The target is an HPt domain-containing protein from an unclassified Fibrobacter.

Target sequence: MTLQELYAKINGNYAEAQNRLMKESFIEKFALMYLKDDSFVSLQNAISAGSIPDCFRAAHTLKGVAANLAFTELQQAASELTEQLRPQTAPADAAMVEVLKVAHEKVVAALNEYNASK

Starting minibinder sequence: SEEEAERVIAELFDLVEAAADKEAAGKLDEGEAEKIEEKIEEDREKVKGHPKPLLQAETLFGLLEMIVRVYRAEQQ

Predicted complex (target, then binder):
Amino acid sequence: MTLQELYAKINGNYAEAQNRLMKESFIEKFALMYLKDDSFVSLQNAISAGSIPDCFRAAHTLKGVAANLAFTELQQAASELTEQLRPQTAPADAAMVEVLKVAHEKVVAALNEYNASK
Amino acid sequence: SEEEAERVIAELFDLVEAAADKEAAGKLDEGEAEKIEEKIEEDREKVKGHPKPLLQAETLFGLLEMIVRVYRAEQQ
Repeated sequence: MTLQELYAKINGNYAEAQNRLMKESFIEKFALMYLKDDSFVSLQNAISAGSIPDCFRAAHTLKGVAANLAFTELQQAASELTEQLRPQTAPADAAMVEVLKVAHEKVVAALNEYNASK
Repeated sequence: SEEEAERVIAELFDLVEAAADKEAAGKLDEGEAEKIEEKIEEDREKVKGHPKPLLQAETLFGLLEMIVRVYRAEQQ
């Protein structure tokens, strides 16, 4: 599986990844580093702790990570949750969290498949 | 100046690559993570007000922050 095929699988933007990260070795390196990133786990922990500020921080971080990697579908889900949390008046919306979880799991599954095919 | 901001971008590219390689090899340590964070804070001021270099720098800052976060998560 190529990097371009990986991005197609997750509905990412490979052209944007090329523009932001500038070389293929960076795209591969940092896309795979997402498997070690703890932003989604941090969001889950913040939800369990009932901490709206920590939920916002985790969602905002995840949005930034997804933007830098051009994981467009993940980025959109994280952005919607970030904006829902920004006023700091309500807990994370369960439906938005589920959309984000599905997008996250899609990326993780595709990255694991990419890694096994190398 | 814009020239200084562009110099910062080139420097950040080298730092990102080196830091990523160290993290992958298990050779990054807390002192280095702290220095990376200090470097981000310093360089953010140097690119401020320069729209084109700022976008590139923000991407590189984000990658450095990701490296540091991943390193620290692995220390748990």

All structures and binding outcomes below come from computed predictions, not measurements.

The first trial made the binder changes Glu17Asp/Val70Ile, and this variant was expected to bind less tightly than the starting design. On helix 1, the shorter Asp17 traded a salt bridge with target Lys23 for one with Lys29. On helix 3, Ile70 added contact with target Asp37, but binder Ala73 left target Asp38 and binder Glu74 lost its bridge to target Lys36. Those losses may have outweighed the gain, and the starting design remained the current lead.

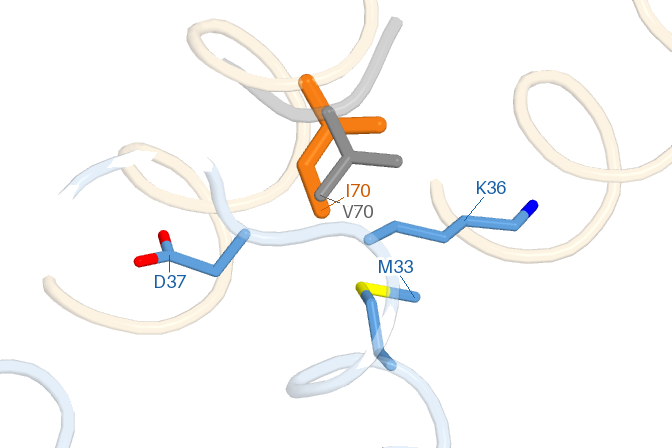
Val70Ile beside target Met33, Lys36 and Asp37, with the old side chain gray, the new one orange and target residues blue. In every panel, a dashed line is a polar contact in that particular model; some don't hold up in repeat predictions, and the text doesn't count them.

With Asp21Glu/Glu23Leu/Gln56Leu, predicted affinity held, and the lead stayed in place. Binder positions 21 and 23 gave up their salt bridges to target Lys29 and Lys36, respectively. Leu23 instead rested against target Met33, while Leu56 met Met22 as the glutamine had. New hydrophobic contact may have offset the lost charge pairs.

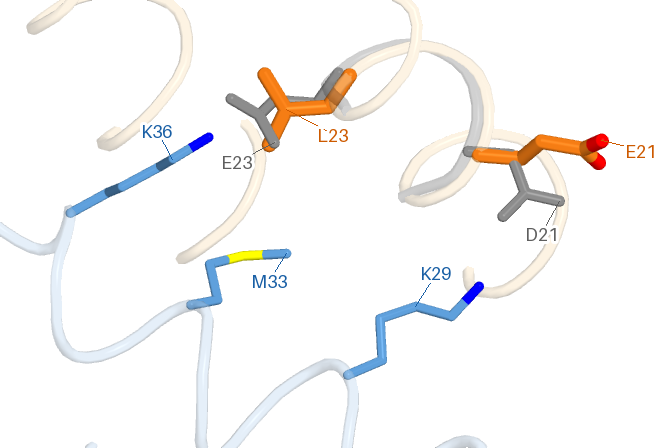
Glu23Leu and Asp21Glu with target Lys29, Met33 and Lys36.

For Glu17Leu/Leu63Gln/Glu74Asp, modelled binding deteriorated sharply, and no reliable complex emerged. Binder Leu63 had lain against target Leu21 and Phe30, a greasy setting that would poorly satisfy a glutamine's amide. The other changes removed the acid that paired with target Lys23 and shortened the one that paired with Lys36, so the blame could not be divided.

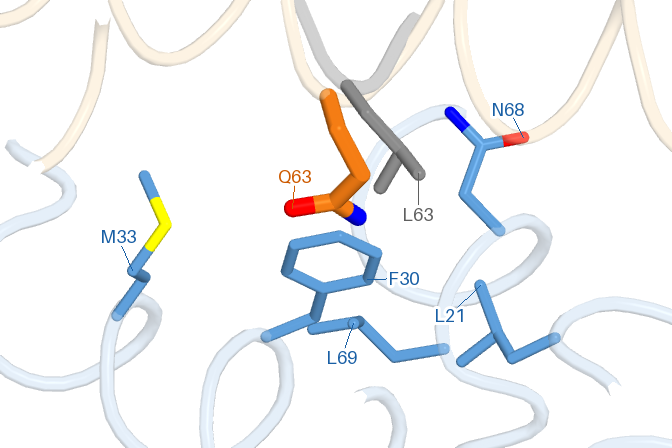
Leu63Gln among target Leu21, Phe30, Met33, Asn68 and Leu69.

Next, Val16Ala/Thr59Ile/Ile67Val raised predicted binding, and the variant became the current lead. Ile59 gave up threonine's hydrogen bond to target Arg20 but still leaned on that residue, adding packing and a backbone hydrogen bond with Asn68. Though smaller, Ala16 still touched target Phe26 and Phe30, and Val67 still touched Phe30 and Met33.

Elsewhere, binder Glu17 gained a salt bridge to target Lys29, binder Gln56 hydrogen-bonded to the backbone of target Arg20, and binder Leu60 reached target Phe26. Trimming side chains may have let the helices settle differently against the target, although no single change could be credited.

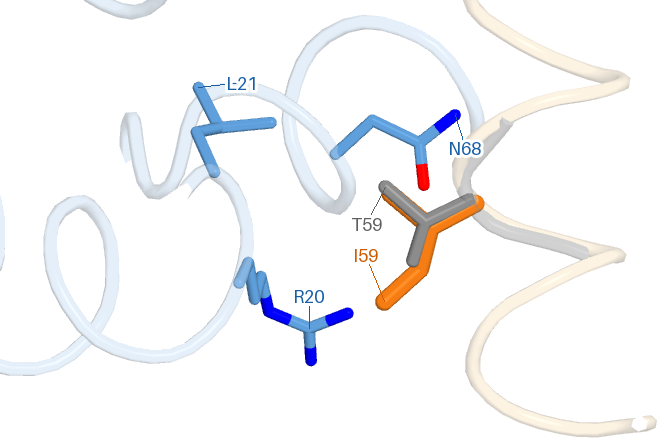
Thr59Ile near target Arg20, Leu21 and Asn68.

The binder bearing Ala16Gln/Met66Arg/Val70Ile was predicted to engage the target far less tightly than the current lead, and it found no dependable docking position. Binder Ala16 had faced target Phe26 and Phe30, while binder Met66 had nestled against target Met33, Tyr34 and Val65. Putting an amide and a positive charge into these largely nonpolar sites was a plausible cause.

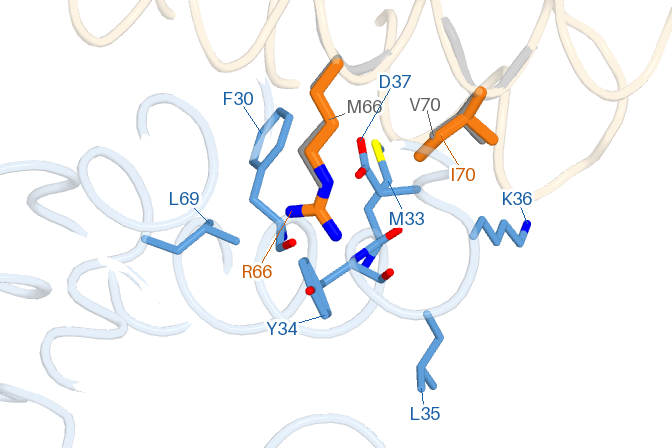
Met66Arg and Val70Ile laid onto the earlier design's pose, near target Phe30, Met33, Tyr34, Lys36 and Asp37.

The following trial tested Gln56Phe/Leu60Ile/Val67Ile, and computed binding worsened. Phe56 could not make glutamine's hydrogen bond to the target Arg20 backbone and only grazed Asn19 and Met22. Ile60 lost leucine's hold on target Phe26, while the larger Ile67 found no partners beyond target Phe30 and Met33. Added bulk apparently did not repay the lost contacts.

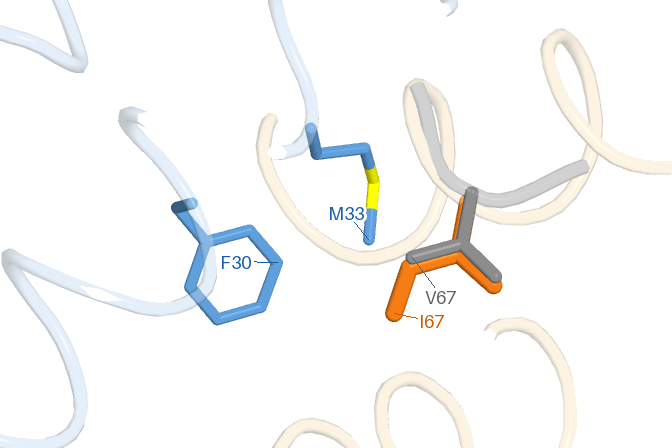
Val67Ile against target Phe30 and Met33.

The Glu17Ser/Ala20Val/Ala24Thr variant was expected to bind about as well as the current lead, which was retained. Ser17 forfeited the salt bridges to target Lys23 and Lys29, but Val20 extended alanine's contact with target Phe30 to Lys29 and Met33. Thr24 only brushed the target. Broader packing may have compensated, suggesting that the acid at binder position 17 was replaceable.

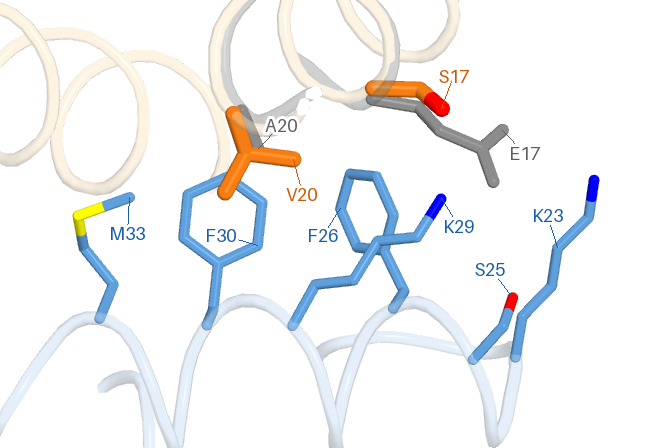
Glu17Ser and Ala20Val near target Lys23, Phe26, Lys29, Phe30 and Met33.

As a result of Ala16Phe/Met66Thr/Glu74Gln, predicted affinity fell steeply, leaving no trustworthy bound structure. A ring at binder position 16 may have crowded target Phe26 and Phe30. The short, polar Thr66 probably could not cover target Met33, Tyr34 and Val65 as methionine had, and Gln74 lacked the charge to pair with target Lys36.

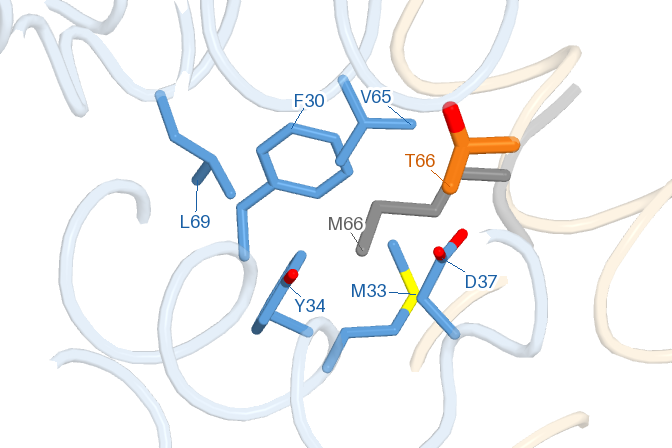
Met66Thr with target Phe30, Met33, Tyr34 and Val65.

For Phe13Tyr/Glu17Asp, modelled binding persisted essentially unchanged, as did the lead. On helix 1, Tyr13 preserved the ring's contacts with target Met22 and Phe26, reached Lys23 and hydrogen-bonded to the Leu21 backbone. Asp17 kept the bridges to target Lys23 and Lys29. The extra hydrogen bond brought no evident benefit, perhaps because a hydroxyl must give up water to form it.

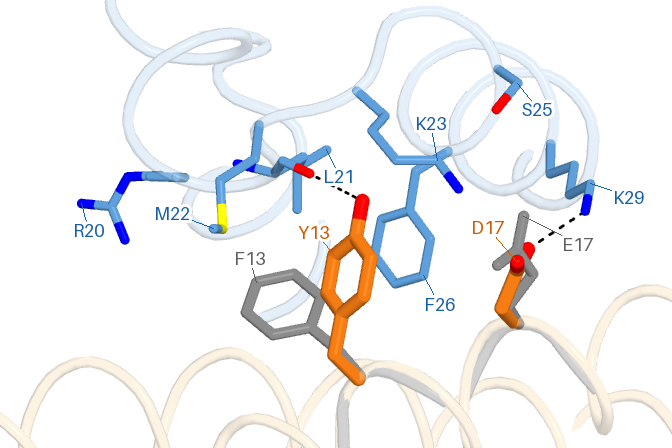
Phe13Tyr and Glu17Asp near target Leu21, Met22, Lys23, Phe26 and Lys29.

Phe13Tyr/Ala24Asn kept predicted binding steady and was not carried forward. Tyr13 again bonded to the target Leu21 backbone, while Asn24 only skimmed target Met33 and Lys36. Binder Glu23 gained contacts with those same two residues, but binder Gln56 lost its bond to target Arg20 and binder Val67 slipped off target Met33. Gains and losses seemed to cancel.

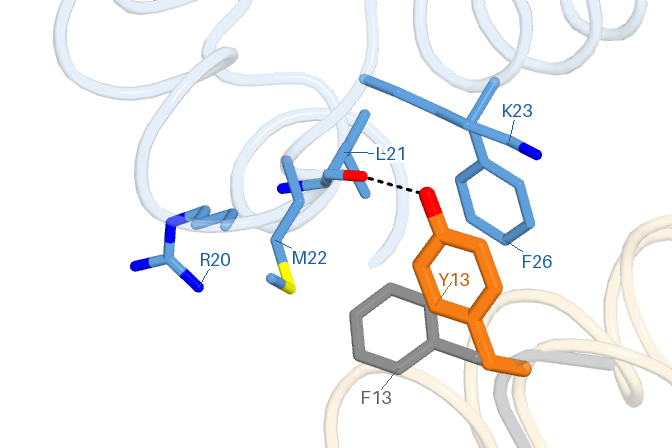
Phe13Tyr beside target Leu21, Met22, Lys23 and Phe26.

The binder bearing Ala24Asn/Val70Ile engaged the target more tightly in the prediction and became the current lead. Asn24 hydrogen-bonded to target Lys36, which alanine had hardly reached. Ile70 kept valine's contacts with target Met33 and Lys36 and extended to Asp37, this time without costing binder Glu74 its salt bridge. Both changes had appeared earlier in variants that brought no gain, so their value probably depended on the surrounding residues.

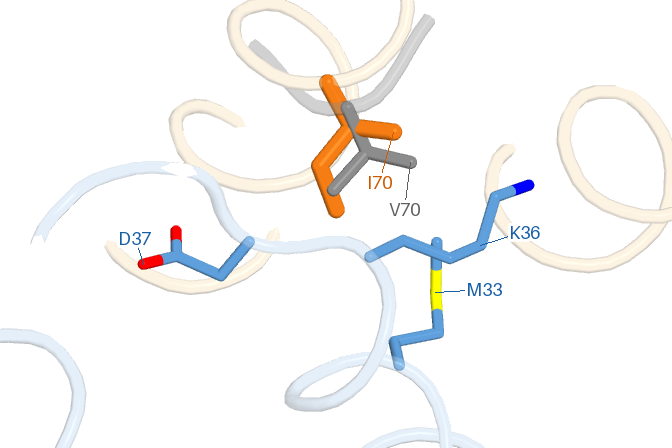
Val70Ile next to target Met33, Lys36 and Asp37.

When Ala20Gly/Gln56Tyr was tried, computed binding worsened greatly. Binder Ala20 had been tucked against target Lys29, Phe30 and Met33, which glycine scarcely touched. Glycine also tends to destabilize helices. Tyr56 lost the hydrogen bond to the target Arg20 backbone and made only glancing contact with Asn19 and Met22, so both sites may have loosened at once.

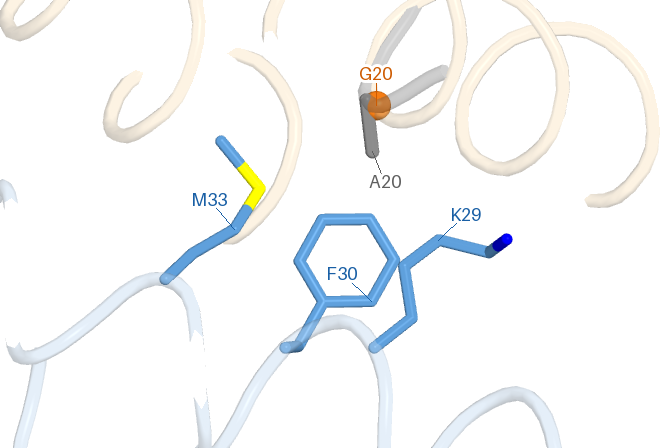
Ala20Gly facing target Lys29, Phe30 and Met33.

The Phe13Trp/Asp21Arg/Met66Ile variant was expected to bind much less tightly than the current lead. Trp13 kept phenylalanine's partners, target Leu21, Met22 and Phe26. Arg21, however, put a positive charge where aspartate had paired with target Lys29, and made no lasting contact. Ile66 retained target Val65 but lost Met33 and Tyr34, suggesting that this site needed methionine's reach as well as its hydrophobicity.

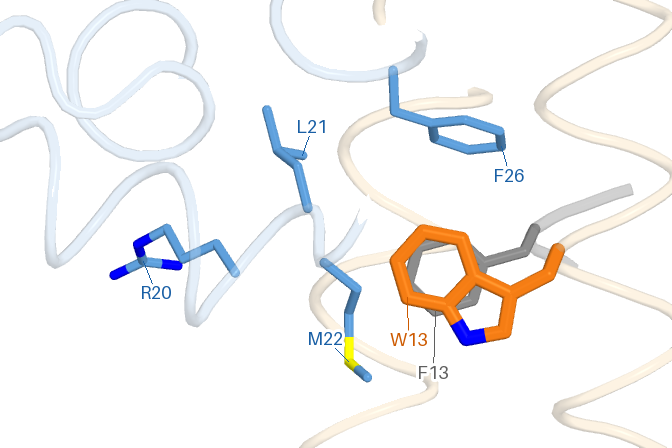
Phe13Trp with target Arg20, Leu21, Met22 and Phe26.

With Phe13Tyr/Ala20Gly, predicted affinity decreased. Tyr13 hydrogen-bonded to the target backbone at Leu21 and Lys23, but Gly20 again made little contact with target Lys29, Phe30 and Met33. Binder Glu17 also lost its bridge to target Lys29. Since the tyrosine had been tolerated in earlier variants, removing the methyl group at position 20 was the likelier cause.

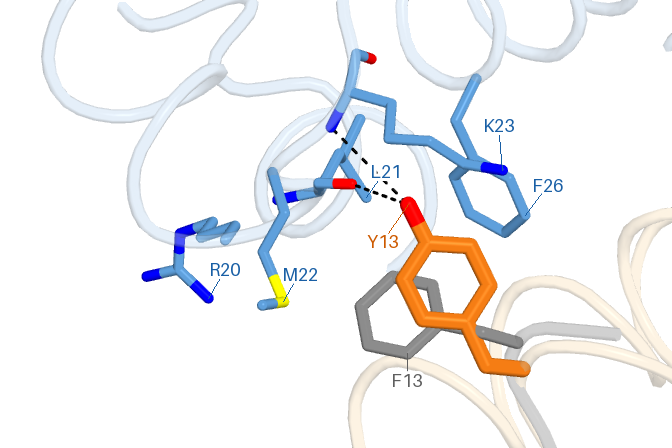
Phe13Tyr near target Arg20, Leu21, Met22, Lys23 and Phe26.

For Gln56Tyr/Ala73Ser, modelled binding deteriorated. Tyr56 settled against target Met22 at the expense of the hydrogen bond to Arg20, while Ser73 made firmer contact with target Asp38 than alanine had. Every variant with a ring at binder position 56 had now lost that bond and fared worse, which suggested that glutamine suited this site better.

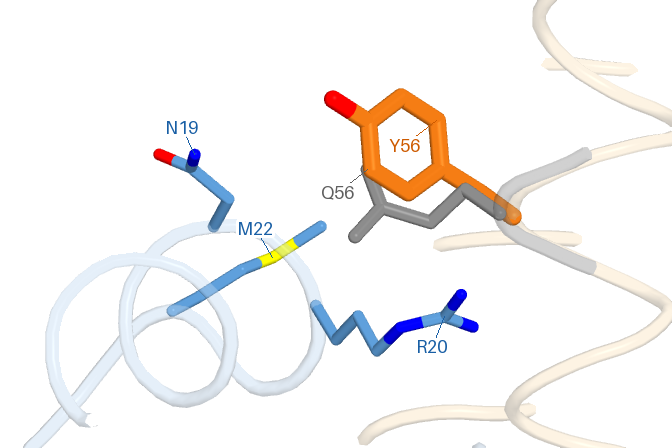
Gln56Tyr near target Asn19, Arg20 and Met22.

Here Asp21Tyr/Leu63Met lowered predicted binding substantially. Tyr21 lost the salt bridge to target Lys29 and hardly touched it. Met63 kept target Phe30 but exchanged Phe26 for Leu21 and Asn68, while binder Ile59 lost its packing against that asparagine. Because an earlier variant had shed the position 21 bridge without a net penalty, altered packing around position 63 may have contributed.

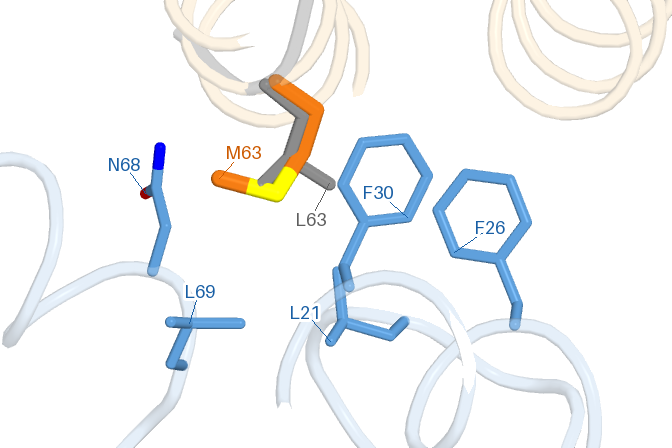
Leu63Met among target Leu21, Phe26, Phe30 and Asn68.

The binder bearing Glu17Thr/Ala20Glu was predicted to engage the target far less tightly than the current lead. Thr17 lost the bridges to target Lys23 and Lys29, along with the contact with Phe26. Glu20 formed its own bridge to target Lys29, but brought a charge next to Phe30 and Met33, and binder Met66 lost touch with target Tyr34. As serine had been tolerated at position 17 in another variant, partial burial of the new acid was a reasonable suspect.

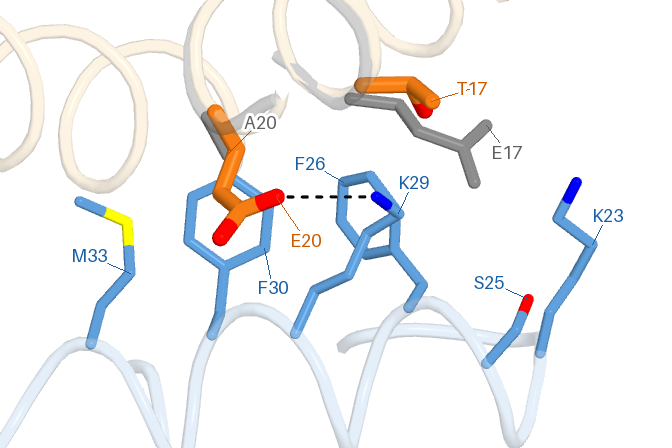
Ala20Glu and Glu17Thr near target Lys23, Phe26, Lys29, Phe30 and Met33.

The best design overall carried Val16Ala/Ala24Asn/Thr59Ile/Ile67Val/Val70Ile. It had a confidently modelled interface and was predicted to bind better than the starting design.

Final sequence: SEEEAERVIAELFDLAEAAADKENAGKLDEGEAEKIEEKIEEDREKVKGHPKPLLQAEILFGLLEMVVRIYRAEQQ

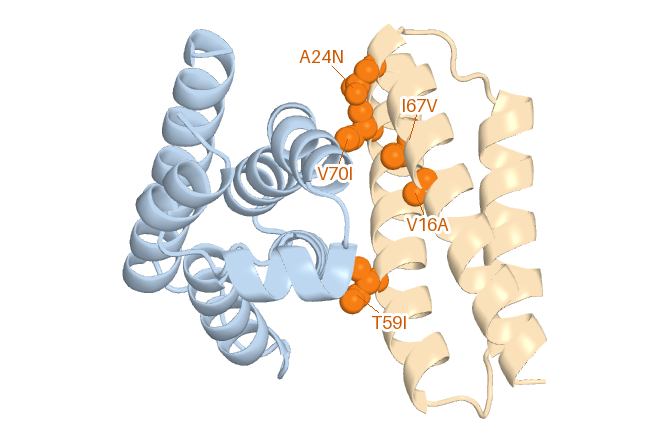
The final complex, with the target pale blue, the binder pale orange and side chains that differ from the start as orange spheres.

The predictions favored a close, nonpolar fit of binder helices 1 and 3 over target Phe26, Phe30 and Met33. On helix 1, that meant phenylalanine or tyrosine at position 13, alanine at 16, and alanine or possibly valine at 20. On helix 3, it meant isoleucine at 59 and 70, leucine at 60 and 63, valine at 67, and methionine at 66 to reach target Tyr34 and Val65. Every variant that replaced Leu63 or Met66 fared far worse, though each carried other changes too.

Around this core, the predictions favored polar partners: binder Glu17 and Asp21 for target Lys23 and Lys29, binder Glu23, Asn24 and Glu74 for target Lys36, binder Arg69 for target Asp37, and binder Gln56 for the target Arg20 backbone. Some of these pairings could be traded for packing. The changes to avoid, judging from combined variants, were large residues at binder position 16, glycine or glutamate at 20, arginine or tyrosine at 21, rings at 56, and polar or charged side chains at 63 and 66.